# Fitting a nanobody to a HIRAN domain-containing protein

A phenylalanine sits on a helix of the target, a HIRAN domain-containing protein from Pseudomonadota, with an arginine beside it and strands nearby.

Target: MLALLLGAGIASAQEQLTEAKVLLQSSRVAGFRYYEGRKLWPSMQLKDNLTLVREADNTYDANAVRVEWQGHKLGYVPRAENTALARFMDHGQHMEARITALSKDKRRGRWIEFDVYLSH

Starting nanobody: QLQLVESGGGLVQAGGSMRLSCAASGSISGAAMGWHRQAPGKQRELVAAIFEDLKIQDDSVKGRFTISRDNTKNTVYLQMNSLKVEDTAVYYCARLRLSNILSASYWGQGTQVTVSS

Modelled complex:
């Protein structure tokens, strides 16, 4: 009797906890050099959260997904990689994104890579 | 009501390959479909999902498992390569909720996969 109540309580708490995150994709930020990312580079760290913002009204790319760090525009999810992501976001799927690499090269400049996770 | 019936499970040696099939009783065109697994003593977890041109794999199976579908046969597949003992579980086909693909609106009955050393 008491074990069933504990089991129900444990199951209820586990049901409130989100499932483990599922990796959707790994990408670079497209257009990074054209926005604030180059200036903000020294302030970014691995595992920093990125905000993905659906730009459904973007006239250049109907599937556009903007990438932001602390409210600053860094660029976009690459067009070649954004179609399914845009569809998931349009259906209300929750997303998390985190910086996985901070890279620089004297010839190529600065860029970042990030992972996108599906979450609750 | 949609019914999902898994087949193709069984016993396989580590390093081997196996293909699971999931027959749906109705159209799966336009649906998010997936495979979950439940190992003994563990919670059911998403292994792979397919929605339109997107295929998703859990990190533990990335590069080893491939989900696919044939809409004309209303069938979803899971190709499993380089199997490990840790892949031993009951595998469930599922129709996933688009607003939360970590959960499902319909489940199959499951098929056992056992990987021996």
């Amino acid at each position: 009797m008491l074990a069933l109540l504990l089991g129900a309580g444990i199951a209820s708490a586990q049901e409130q906890l989100t499932e483990a995150k599922v990796l959707l994709q790994s990408s670079r930020v497209a257009g990074f050099r054209y926005y604030e990312g180059r200036k903000l580079w020294p302030s970014m760290q691995l595992k920093d959260n990125l905000t993905l913002v659906r730009e459904a009204d973007n006239t250049y790319d109907a599937n556009a997904v903007r990438v932001e760090w602390q409210g600053h525009k860094l660029g976009y999810v690459p067009r070649a990689e954004n179609t399914a992501l845009a569809r998931f976001m349009d259906h209300g799927q929750h997303m998390e994104a985190r910086i996985t690499a901070l890279s620089k090269d004297k010839r190529r400049g600065r860029w970042i890579e990030f992972d996108v996770y599906l979450s609750h | 009501q949609l019914q999902l019936v898994e087949s193709g499970g069984g016993l396989v040696q580590a390093g081997g390959s196996m293909r699971l099939s999931c027959a749906a009783s109705g159209s799966i065109s336009g649906a998010a479909m997936g495979w979950h697994r439940q190992a003994p003593g563990k919670q059911r977890e998403l292994v792979a999902a397919i929605f339109e041109d997107l295929k998703i794999q859990d990190d533990s199976v990335k590069g080893r498992f491939t989900i696919s579908r044939d809409n004309t046969k209303n069938t979803v597949y899971l190709q499993m390569n380089s199997l490990k003992v840790e892949d031993t579980a009951v595998y469930y086909c599922a129709r996933l909720r688009l607003s939360n693909i970590l959960s499902a609106s319909y489940w199959g009955q499951g098929t056992q996969v056992t990987v021996s050393s």

That phenylalanine is Phe88. Numbering runs sequentially along each chain, without an antibody scheme. Every structure and outcome here is computed, not measured in a lab. Each round changes one binder residue in the running best, initially the starting nanobody, whose position on the target is uncertain.

## Round 1

Q: Is binding preserved when leucine 98, in the binder's CDR3 loop, changes to phenylalanine?

A: No, predicted binding is reduced. An aromatic ring replaces a branched hydrophobic side chain, but neither design is placed reliably enough for contacts to explain the loss.

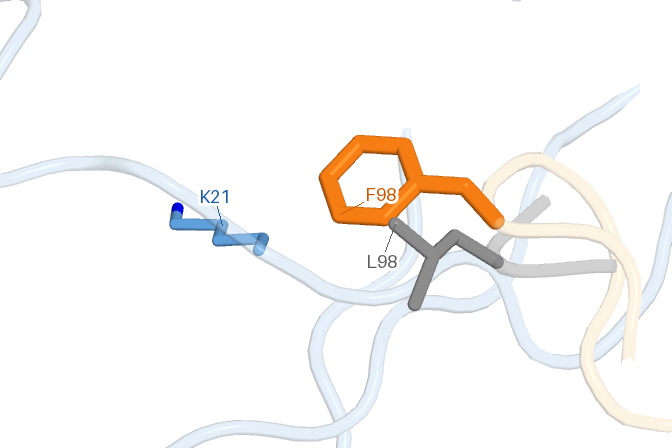
Leucine 98 (gray) to phenylalanine (orange), with target Lys21 (blue) and the old binder laid onto the new pose. Throughout, dashed lines are the polar contacts of just the one model drawn; only those that persist from model to model count as bonds in the text.

## Round 2

Q: I'm deciding whether to order serine 99 to glutamine in CDR3. How does its binding compare with that of the running best?

A: It's worse; modelled binding drops. The side chain stays polar and grows longer, with no dependable contacts before or after.

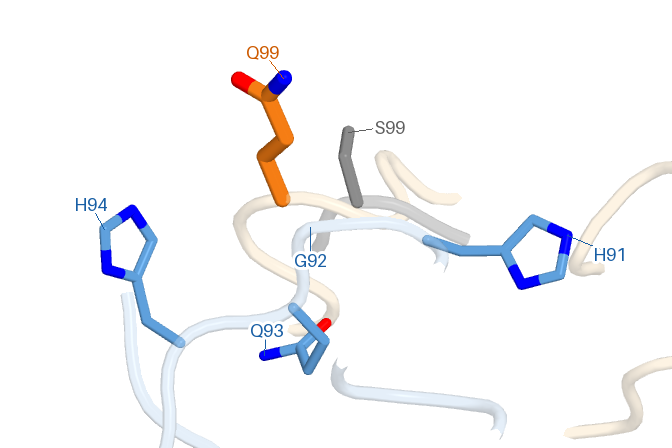
Serine 99 to glutamine, with target His91, Gly92, Gln93 and His94.

## Round 3

Q: Can I order isoleucine 101 to threonine without losing binding?

A: No, binding is expected to fall. This CDR3 side chain becomes smaller and more polar. Lost hydrophobic surface may matter, though both poses are uncertain.

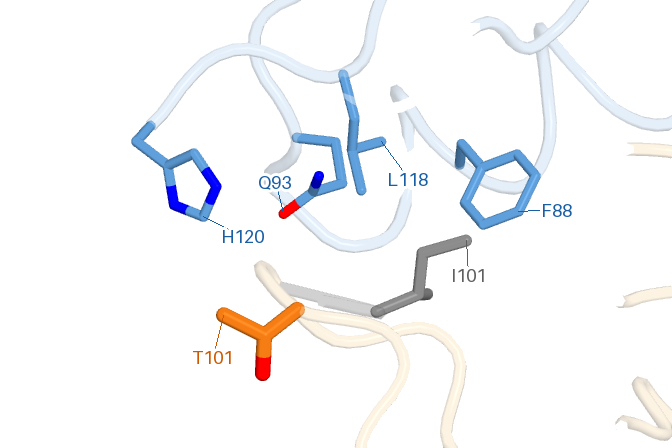
Isoleucine 101 to threonine, with target Phe88, Gln93, Leu118 and His120.

## Round 4

Q: Does binding hold up with asparagine 100 to serine?

A: No, it is predicted to weaken. A small hydroxyl replaces an amide in CDR3, and without a settled pose the cause stays open.

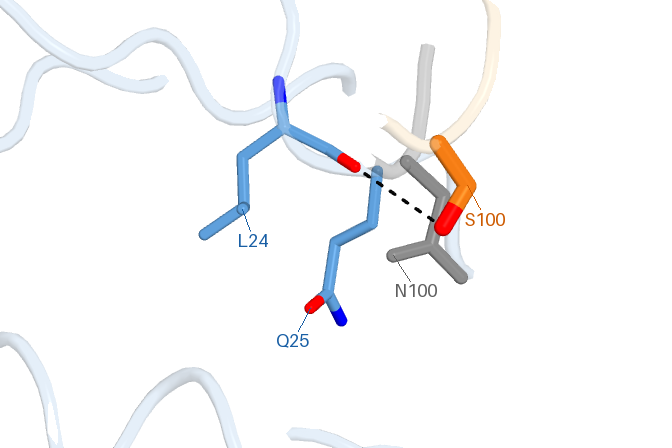
Asparagine 100 to serine, with target Leu24 and Gln25 and the old binder superimposed on the new pose.

## Round 5

Q: I'm considering leucine 54 to tryptophan in CDR2. Does it bind better or worse than the running best?

A: Neither; predicted binding is about the same. The large ring leaves the binder's placement unresolved, and leucine stays.

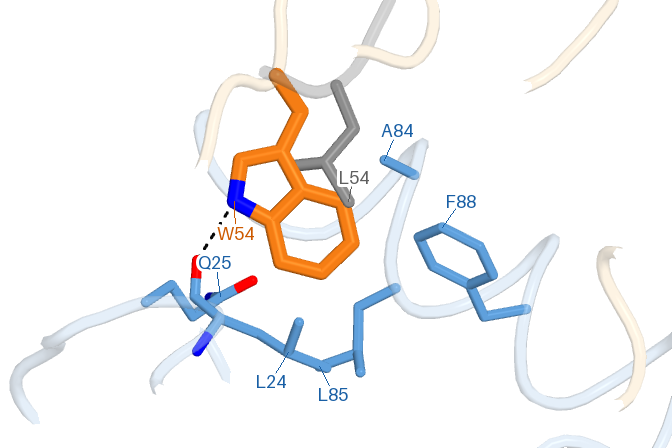
Leucine 54 to tryptophan, with target Leu24, Ala84, Leu85 and Phe88.

## Round 6

Q: Can I change serine 99 to isoleucine without sacrificing binding?

A: No, computed binding declines. Like glutamine, isoleucine is larger than serine, so bulk may be unwelcome here, but no reliable pose confirms that.

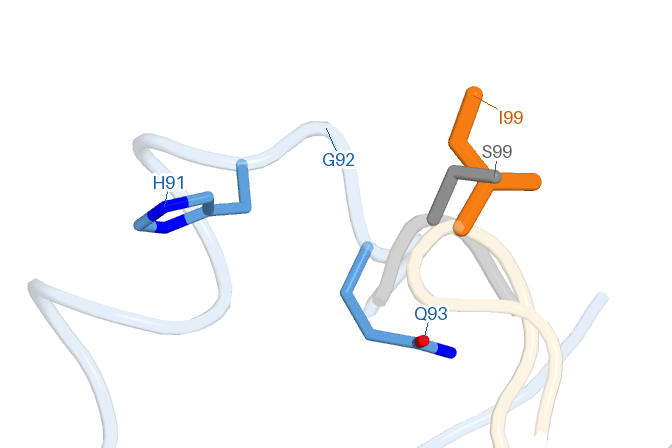
Serine 99 to isoleucine, with target His91, Gly92 and Gln93.

## Round 7

Q: Is binding retained with asparagine 100 to threonine?

A: No, modelled binding is reduced. Both hydroxyl replacements trail asparagine, suggesting that its amide suits the loop, although the contacts remain unknown.

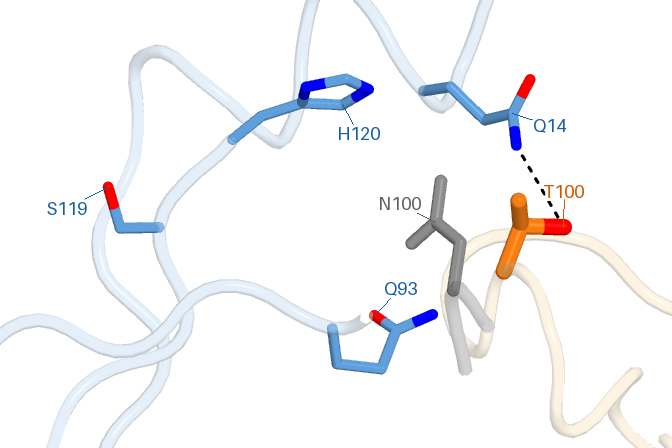
Asparagine 100 to threonine, with target Gln14, Gln93, Ser119 and His120.

## Round 8

Q: Does aspartate 53 to asparagine in CDR2 help or hurt?

A: It helps; predicted binding improves, and this becomes the running best. The change removes a negative charge while keeping a similar shape. The binder now has a credible pose, yet its Asn53 makes no consistent target contact, so the benefit may be indirect.

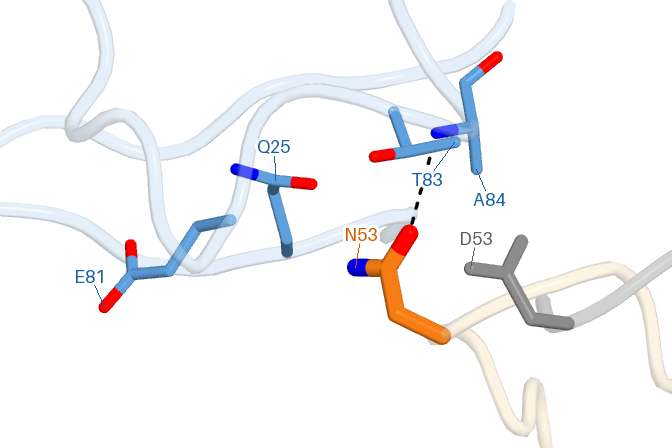
Aspartate 53 to asparagine, with target Gln25, Glu81, Thr83 and Ala84.

## Round 9

Q: Can I order serine 99 to glycine without worrying about binding?

A: No, binding is expected to drop. In the running best, the serine only grazes target His91, Gly92, Gln93 and His94; with glycine, the pose becomes uncertain. Since larger and smaller replacements all lose, serine may help set the loop's shape.

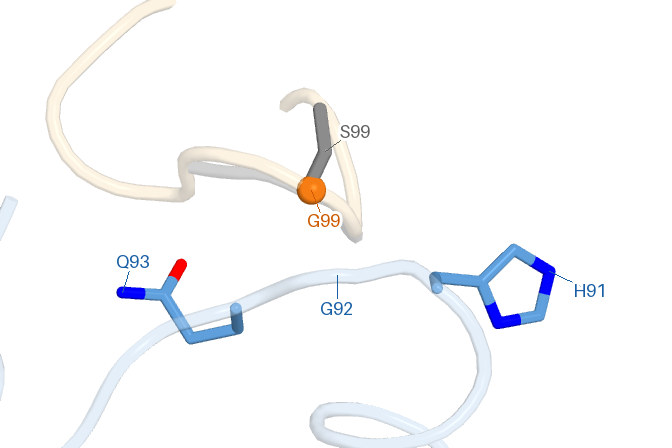
Serine 99 to glycine, with target His91, Gly92 and Gln93.

## Round 10

Q: Is binding preserved with leucine 102 to arginine in CDR3?

A: Preserved and improved, in the prediction, so the change carries forward. Leucine rests against target Leu118. Arginine keeps that contact and adds a hydrogen bond to the backbone of target Ser119. Its long stem probably stands in for leucine while its polar tip supplies the bond.

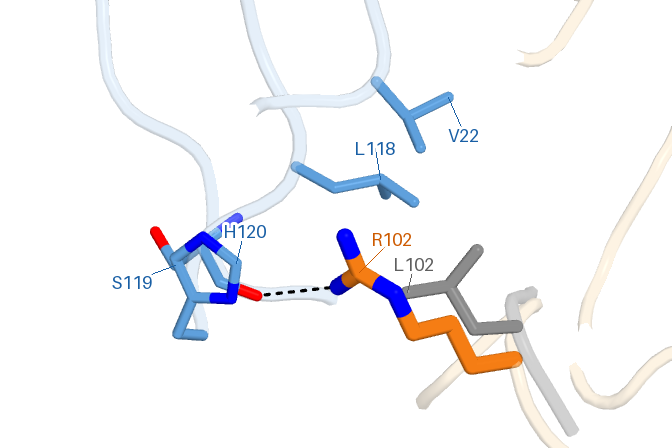
Leucine 102 to arginine, with target Val22, Leu118, Ser119 and His120.

## Round 11

Q: I'm weighing arginine 102 to asparagine. Is it better or worse than the running best?

A: Far worse; predicted binding drops sharply. Arginine's contacts with target Leu118 and Ser119 give way to an unsettled pose. Asparagine can form hydrogen bonds, but plausibly lacks both arginine's reach and leucine's packing surface.

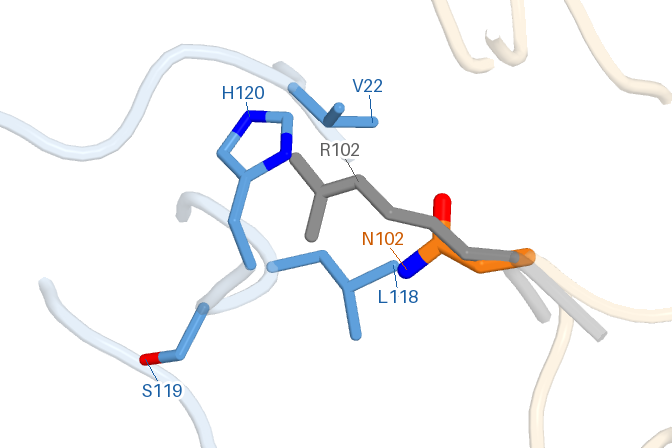
Arginine 102 to asparagine, with target Val22, Leu118, Ser119 and His120.

## Round 12

Q: Can I change isoleucine 101 to tryptophan and keep binding?

A: No, a large loss is predicted. Isoleucine nestles against target Phe88 and Leu118, and its backbone hydrogen-bonds to target Gln93. The tryptophan variant cannot be placed reliably. Given threonine's earlier loss, this spot seems to favor a medium-sized hydrophobic side chain.

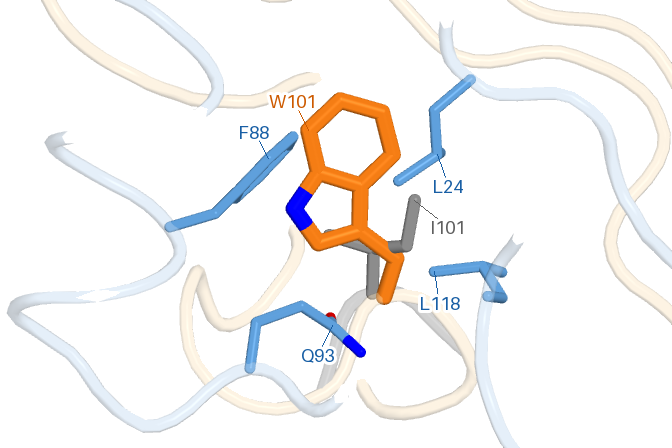
Isoleucine 101 to tryptophan, laid onto the earlier design's pose, with target Leu24, Phe88, Gln93 and Leu118.

## Round 13

Q: Is binding maintained with phenylalanine 51 to methionine in CDR2?

A: No, computed binding is reduced. Both side chains lie against target Ala84, Arg87 and Phe88, and binder Arg102 even gains a hydrogen bond to the backbone of target Ala20. The contacts alone don't explain the loss; perhaps a rigid ring covers the helix better than a flexible chain.

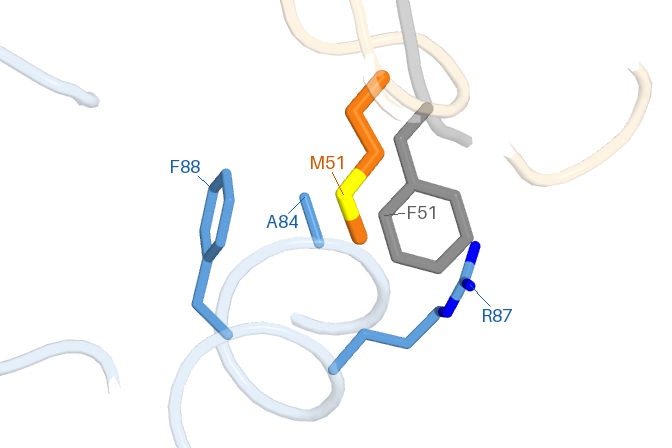
Phenylalanine 51 to methionine, with target Ala84, Arg87 and Phe88.

## Round 14

Q: Would leucine 98 to histidine bind better or worse?

A: Much worse; modelled binding falls steeply. Leucine presses against target Phe88 and His91, whereas histidine leaves no trustworthy pose. Phenylalanine also loses here, so a flat ring may fit poorly, with histidine's polarity a possible further cost.

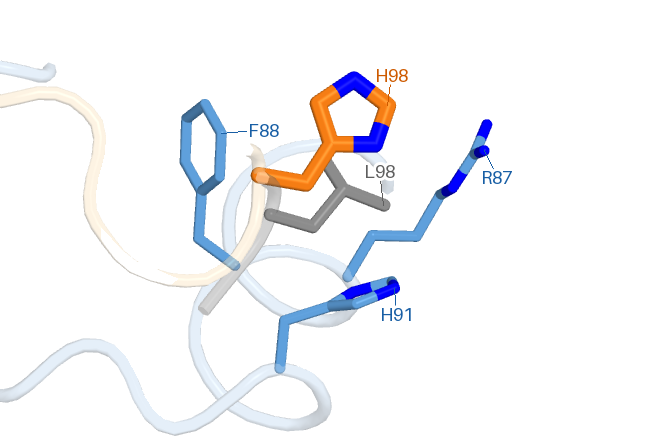
Leucine 98 to histidine, with target Arg87, Phe88 and His91.

## Round 15

Q: Can I order isoleucine 56 to alanine in CDR2 without losing binding?

A: Yes, binding is predicted to improve greatly, making this the running best. Alanine still touches target Leu24, as isoleucine does. Elsewhere, binder Leu46 gains packing against target Val22, and binder Leu54 against target Leu24 and Leu85. The smaller side chain probably lets the surrounding surface settle closer.

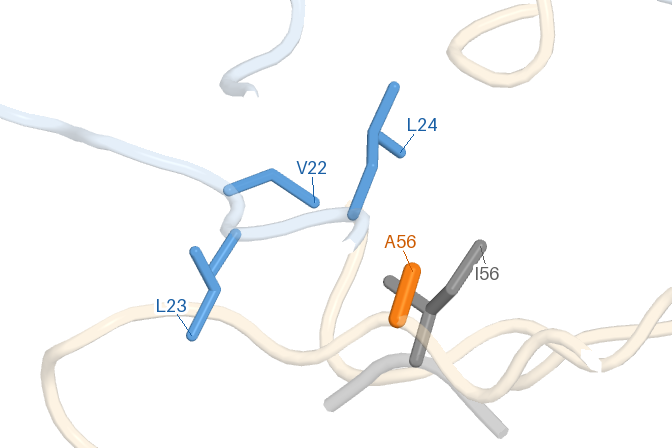
Isoleucine 56 to alanine, with target Val22, Leu23 and Leu24.

## Round 16

Q: Is binding preserved with alanine 56 to valine?

A: No, predicted binding is greatly reduced. Valine keeps the contact with target Leu24 and adds Val22. Binder Glu52 also meets target Thr83, and binder Arg102 hydrogen-bonds to the backbone of target Ala20.

However, binder Leu54 loses target Leu85, and the backbone hydrogen bonds joining binder Gln57 to target Leu23 and binder Asp59 to target Lys21 disappear. Valine, like isoleucine, branches close to the backbone and may hold the chains apart.

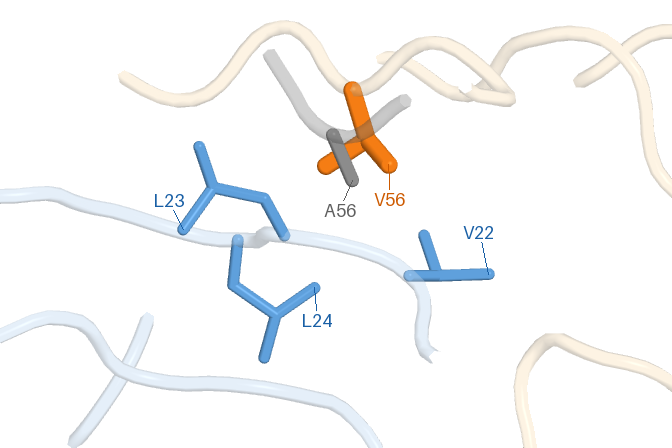
Alanine 56 to valine, with target Val22, Leu23 and Leu24.

## What does this target want from a binder?

The overall best design combines aspartate 53 to asparagine, isoleucine 56 to alanine and leucine 102 to arginine. Its predicted binding is far better than the starting nanobody's, and its interface is confidently modelled.

Final nanobody: QLQLVESGGGLVQAGGSMRLSCAASGSISGAAMGWHRQAPGKQRELVAAIFENLKAQDDSVKGRFTISRDNTKNTVYLQMNSLKVEDTAVYYCARLRLSNIRSASYWGQGTQVTVSS

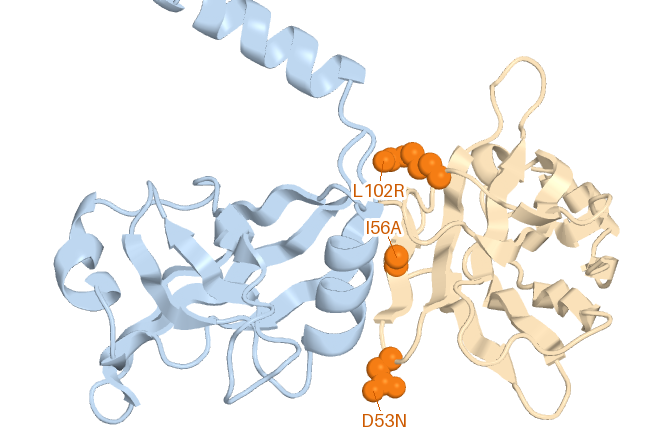
The whole final complex, with the target pale blue, the binder pale orange and side chains that differ from the start as orange spheres.

The predictions favor hydrophobic cover around target Phe88. The binder supplies it through aromatic Phe51, medium-sized aliphatic Leu98 and Ile101, and Leu54. Beside them, binder Glu52 forms a salt bridge with target Arg87.

Along target Lys21 to Leu24, they favor a small alanine at binder position 56, apparently leaving room for the binder's Gln57 and Asp59 to pair backbones with the target and its framework Leu46 to reach target Val22. At binder position 102, they favor arginine, which combines packing with a hydrogen bond. Neutral Asn53, Ser99 and Asn100 are also preferred in the binder, for less certain reasons.

The modelled losses argue against branched side chains at binder position 56, rings at 98, methionine at 51, a bulky or polar residue at 101 and a short polar one at 102.